# A nanobody against a MobA-like NTP transferase domain

The target was a MobA-like NTP transferase domain-containing protein from Ignavibacteriota.

Target sequence: MDIKKLHITGIILTAGHSGRMNSFKPLLKLNDGKTFIQNIAGKLIQVCDEVIIVTGFKSNEIEENLNSIKQKEKLRFVFNENYQSGMFTSLQAGLKEANSQWHLYHFVDQPSLPLSFYSDFIKQIDNQFNWIQPINNNRKGHPILFDDFVKNKILEISIDKTLRDVTQDNSIKKKFWECDTDLIFQDLDSPKDYKRTKNNLT

Starting nanobody, numbered sequentially along the chain: QVQLVEYGGGSVQAGGYLRLSCVASGSLEDIYASGWYRQAPGKERELVASIDWRGSTDYADSVKGRFTISRDNAKNTVYLQMNSLKPEDTAVYYCAAVALGVGNKLYWGQGTQVTVSS

Every structure here was computed, and every effect on binding was inferred from those models rather than measured.

## CDR2 and the target's N-terminus

We began with S50F+N104Y, which came out behind the starting design in the prediction. In CDR2, S50 had only grazed target I3. In CDR3, N104 had packed against target K5 and hydrogen-bonded to D49 and the backbone of L6. The mutant could not be placed on the target with confidence. Two aromatic rings may have been too bulky, but we could not separate their effects.

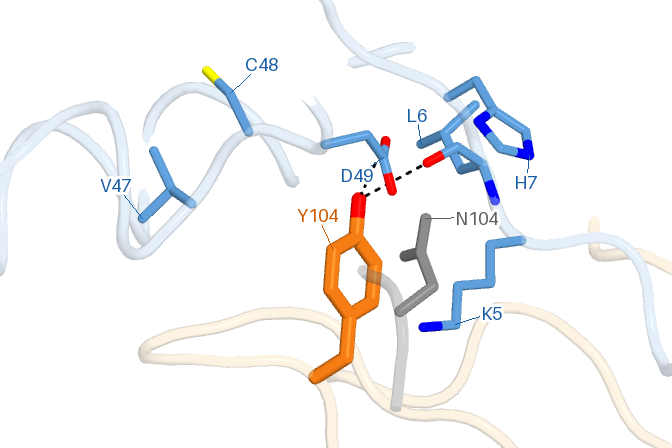
N104Y beside target K5, L6 and D49, with the old side chain in gray, the new one in orange and target residues in blue. Dashes in these pictures mark polar contacts in a single prediction; the text goes by what most predictions agree on, which may be fewer bonds.

Next came S50W+D58E, and it also fell behind. D58, in CDR2, had formed a salt bridge with target K4, and glutamate kept that charge on a longer arm. Again no reliable complex emerged. Both mutants so far had put a large ring at position 50, which suggested limited room there without establishing it.

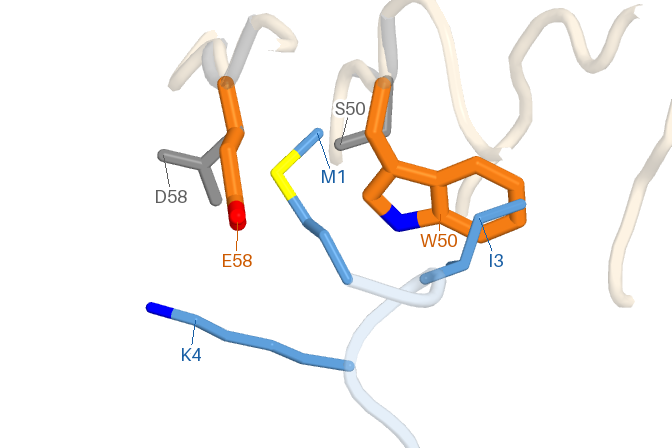
S50W and D58E, overlaid on the earlier pose, near target M1, I3 and K4.

## CDR1 and the neighboring loops

S34M+G35R+W53M+G101W finished behind the incumbent, still our starting design. S34 and G35 in CDR1 had brushed target I3, and G101 in CDR3 had brushed Q46, V47 and K74. W53 in CDR2 had done more, packing on target L6 and K123 and hydrogen-bonding to the K123 backbone. The mutant traded away that ring and enlarged three small residues, and its placement was too uncertain to show which change mattered.

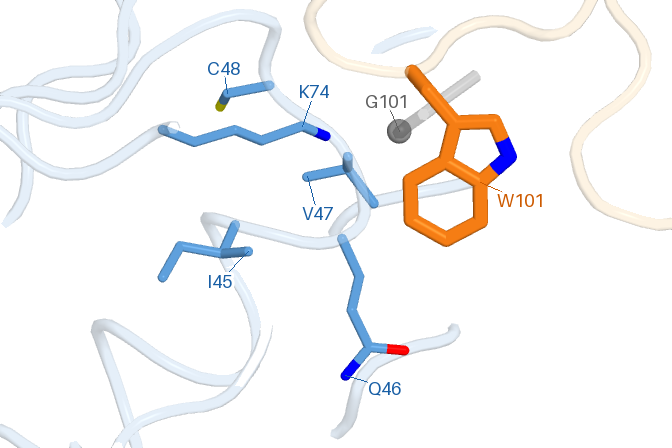
G101W, overlaid on the earlier pose, near target Q46, V47 and K74.

With E29M+D30P+G35L+G103S, the prediction again put the mutant behind. In CDR1, the backbone of E29 had hydrogen-bonded to target K123, and D30 had bonded to S119. G35 lay at the edge of target I3, and G103, in CDR3, at the edge of D49. No dependable binding mode was found. Removing two acids near a lysine might have been costly, as might stiffening the backbone with a proline and the loss of two glycines.

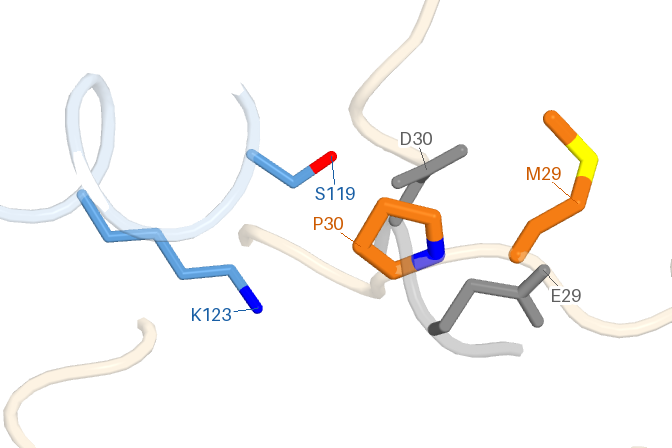
E29M and D30P, overlaid on the earlier pose, beside target S119 and K123.

## Along CDR3

The CDR3 pair L100I+L106Y came out about level. L100 had packed on target I122, and isoleucine reached L6 as well, although the binder's W53 lost its own contact with L6. Tyrosine at 106 only skimmed target D2 and I3, much as leucine had skimmed I3. Packing seemed to have been redistributed, and we kept the incumbent.

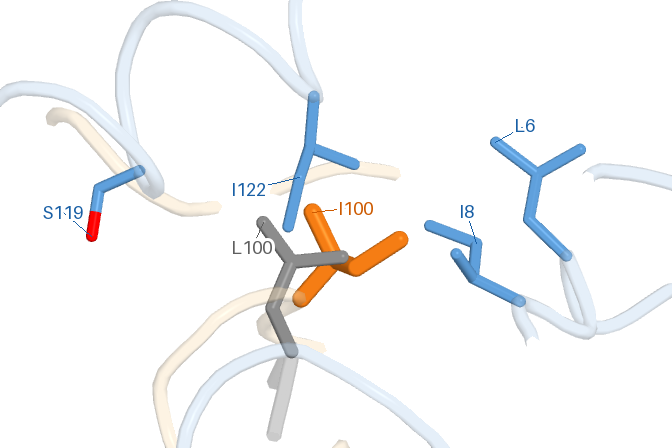
L100I among target L6, I8, S119 and I122.

S34E+Y59R+L100I+L106F also ran roughly even. This time I100 packed on target L6, I122 and I125. The other positions stayed marginal: 34 near target I3, 59 in CDR2 near M1, and 106 near I3 and now K5. The wider hydrophobic contact brought no net gain in this combination, so none of these mutations was retained.

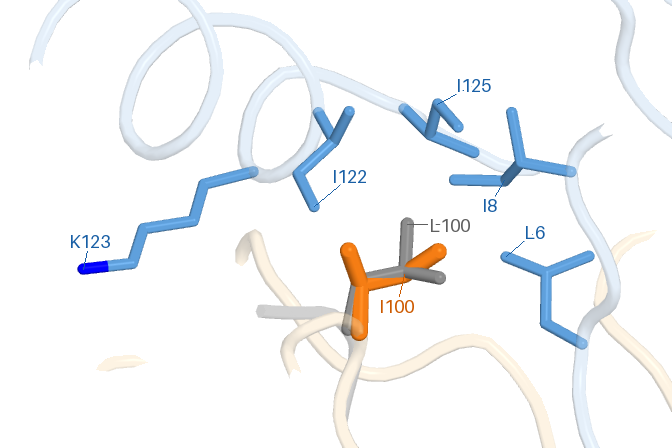
L100I with target L6, I122 and I125, the old binder overlaid on the new pose.

G101Y, on its own, neither gained nor lost appreciable ground. Where glycine had hardly touched the target, tyrosine packed against V47 and S119, both in helices. So a large side chain could fit here, but the contacts did not explain why it earned nothing. The incumbent stayed.

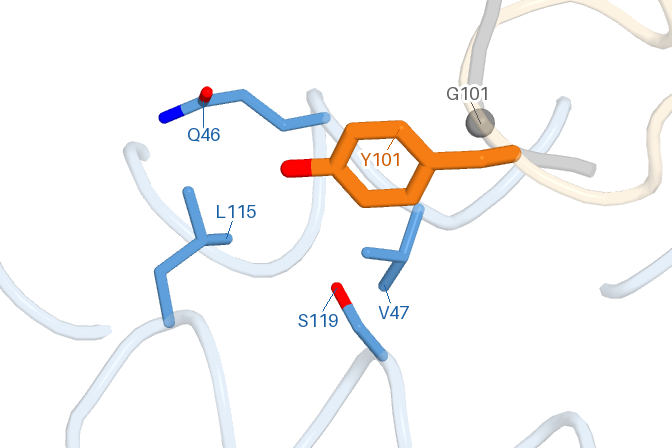
G101Y near target V47, L115 and S119, the old binder overlaid on the new pose.

Then we had S34W+L106D, which came out ahead in the prediction. Tryptophan at 34 touched target I3 as lightly as serine had. Aspartate at 106, however, formed a salt bridge with target K5, and the binder's V98 now packed on that lysine too. A lysine offers both a charged tip and a hydrocarbon stem, and this mutant engaged K5 with both kinds of partner. The salt bridge was a plausible source of the gain, since neither aromatic residue at 106 could form one, but L106D was never tested alone. Both mutations went into the new incumbent.

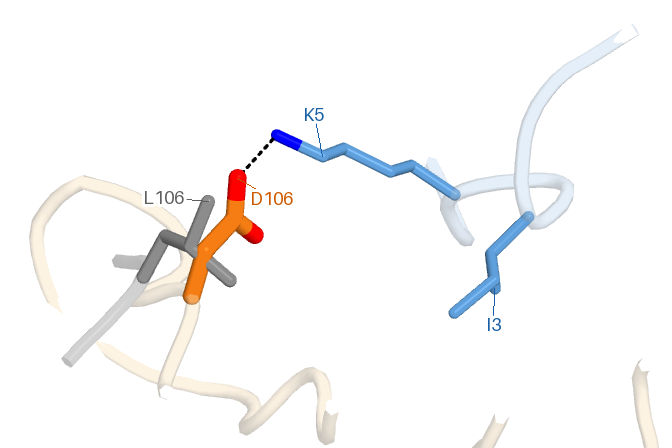
L106D beside target I3 and K5.

N104L dropped behind that incumbent. By now N104 was making only faint contact with target K5, L6 and D49, yet replacing it left no trustworthy model of the complex. Those faint contacts hardly explained the result. Since the earlier mutant carrying tyrosine here had also trailed, a small polar residue might have suited this charged neighborhood or the shape of the loop.

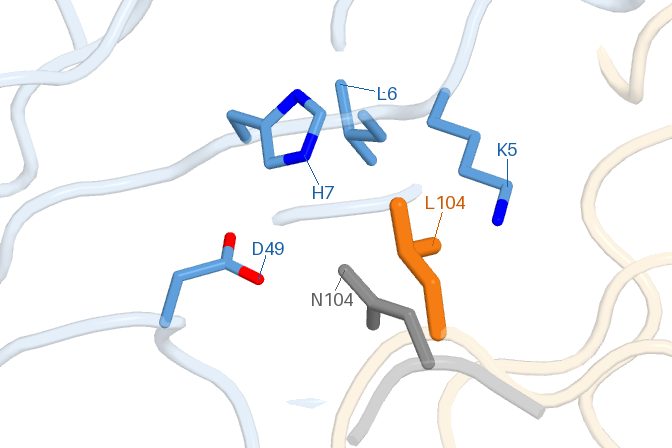
N104L, overlaid on the earlier pose, near target K5, L6, H7 and D49.

## Around target K123 and D126

E29H+Y32W+R54H+V102D moved ahead and became the incumbent. The clearest change was at 54, in CDR2. Arginine had begun with a salt bridge to target D126 but by this stage scarcely reached it. Histidine packed on D126 and hydrogen-bonded to the backbone of target K123 and I125. Its compact ring plausibly suited the spot where that helix gave way to a loop.

In CDR1, W32 kept the packing on target L6 but gave up tyrosine's contact with K5 and its hydrogen bond to the L6 backbone. Position 29 went from grazing target K123 to having no steady partner. In CDR3, position 102 exchanged light contact with target Q46 and K74 for light contact with D49, while N104 gained a hydrogen bond to target H7. All four mutations were carried forward, and the credit belonged to the set.

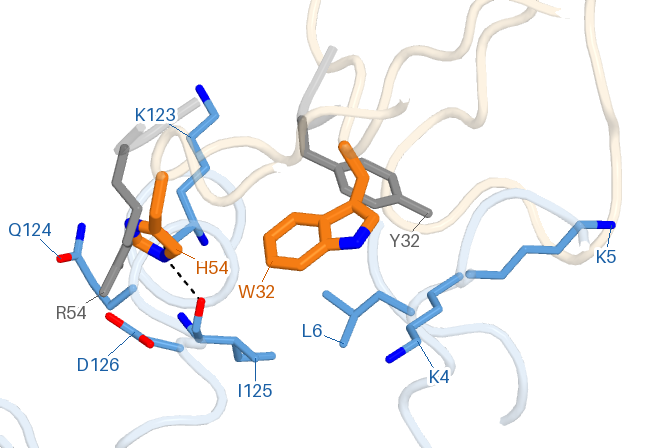
Y32W and R54H with target K5, L6, K123, I125 and D126.

## The tip of CDR3 and the target's helices

L100I, now by itself, came out ahead. Leucine had been packing on target I122 and K123; isoleucine kept both and added V47. Next door, the binder's G101 gained a backbone-to-backbone hydrogen bond with V47. Isoleucine branches closer to the main chain, which may have seated the loop better between the helices. Remember that this mutation had appeared in two level mutants, so its value apparently depended on the surrounding sequence. This time it was kept.

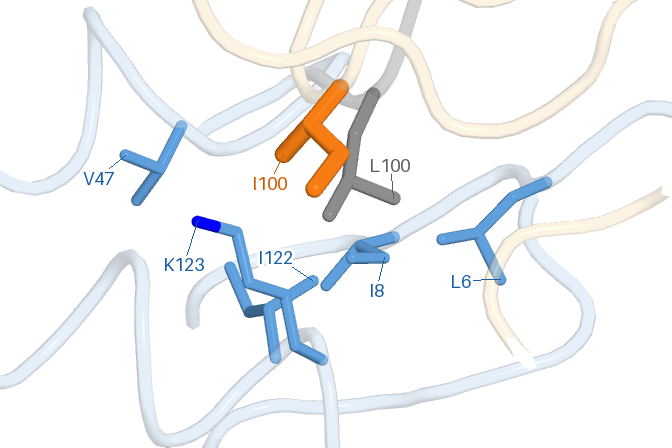
L100I among target V47, I122 and K123.

The prediction placed G101I ahead as well, making it the incumbent. Glycine's backbone had bonded to target V47 and K74, whereas isoleucine packed on L115 and S119. Its neighbors adjusted: I100 added packing on target S119, and D102 made a backbone-to-backbone bond with Q46. Meanwhile G103 lost its backbone bond to target D49, and N104 its bond to H7. Hydrophobic packing against the helix seemed to outweigh the lost polar contacts. Tyrosine here had only drawn level, though in a different background, so the advantage could have reflected shape, context or both.

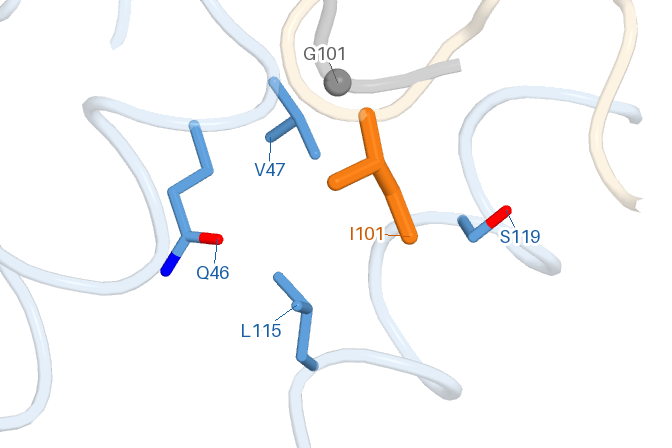
G101I near target Q46, V47, L115 and S119, the old binder overlaid on the new pose.

## The target's N-terminal loop and the K123 patch

W32Y+W34M+H54R+D58E came out far behind. Tyrosine at 32 packed on target K5 and L6, where tryptophan had spanned L6 and K123. Arginine at 54 only brushed target I125 and D126, losing histidine's packing and backbone bonds. The binder's D30 also lost its packing and salt bridge with K123.

Elsewhere, position 34 remained barely in touch with target I3, and E58 kept the salt bridge to K4 while adding some packing. S50 gained packing on target I3, and H29 a backbone bond to K123, but these did not compensate. The pattern pointed to a looser hold on the target from K123 to D126, though no single mutation could be blamed.

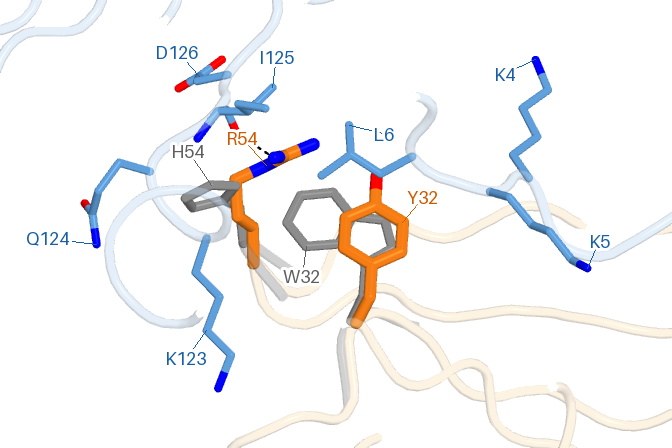
W32Y and H54R with target K5, L6, K123, I125 and D126.

A96V, at the base of CDR3, finished about level. Valine packed on target I3, which alanine had only grazed. G103 gained a backbone bond with target Q46, and N104 gained packing and a backbone bond with K5, but I101 lost its packing on S119. The changes may have offset one another, and the incumbent was retained.

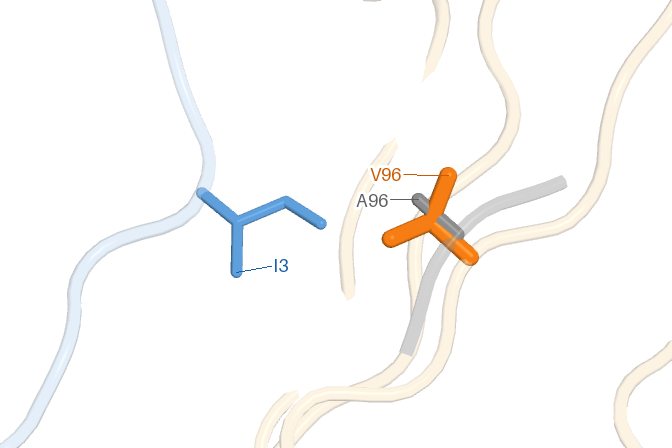
A96V beside target I3.

The CDR1 mutant D30E+W32E+A33V+G35E landed far behind. D30 had hydrogen-bonded to target S119 and had both packed and paired its charge with K123, while W32 had packed on L6 and K123. A33 had lightly touched target I3 and K4, and G35 just I3. The mutant had no convincing position on the target. Replacing a broad ring with a charge and putting another charge near I3 were plausible causes, although neither was isolated.

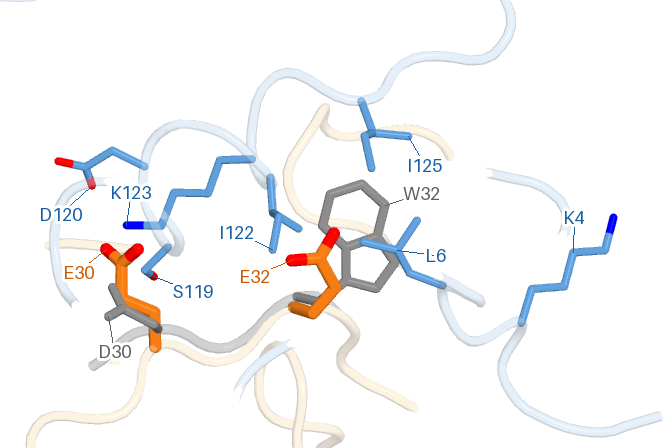
D30E and W32E, overlaid on the earlier pose, near target L6, S119 and K123.

## The whole interface

The best design was the incumbent established by G101I, carrying E29H+Y32W+S34W+R54H+L100I+G101I+V102D+L106D. It came out far ahead of the start in the prediction, with a confidently modelled interface.

Final nanobody: QVQLVEYGGGSVQAGGYLRLSCVASGSLHDIWAWGWYRQAPGKERELVASIDWHGSTDYADSVKGRFTISRDNAKNTVYLQMNSLKPEDTAVYYCAAVAIIDGNKDYWGQGTQVTVSS

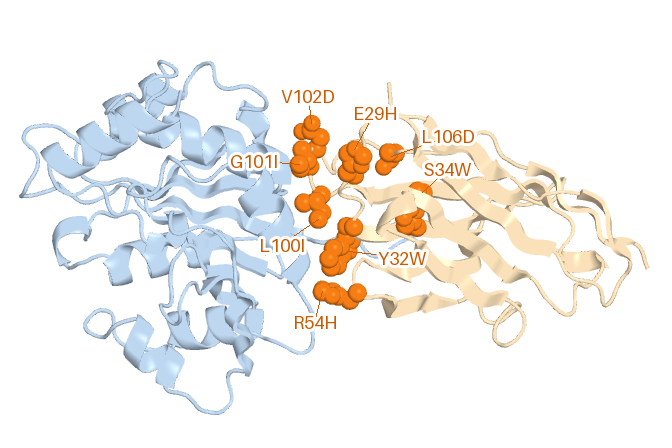
The final complex, with the target in pale blue, the binder in pale orange and the side chains that differ from the start as orange spheres.

So what did this target want? Along its N-terminal loop, the predictions favored hydrophobic cover with acids placed beside the lysines. The binder's framework residues Y37 and L47 lay over target I3, with Y37 also hydrogen-bonding to D2 and the I3 backbone. V98 packed on target I3 and K5, while D58 and D106 paired with K4 and K5, respectively.

Around target K123, the favored design combined an acid at binder position 30, tryptophans at 32 and 53, and a histidine at 54 that bonded to the target backbone. Against the helices, the predictions favored branched hydrophobic residues at 100 and 101, covering target V47, L115, S119 and I122, with the backbone of D102 bonded to Q46. Those two isoleucines were the only gains shown by single mutations.

The predictions argued against leucine at binder position 104 and, less directly, against large rings at 50, replacing G35, or disturbing the residues gathered around target K123. Extra contact alone did not suffice: the predictions favored side chains that matched their partners in shape and charge while preserving the hold on that patch.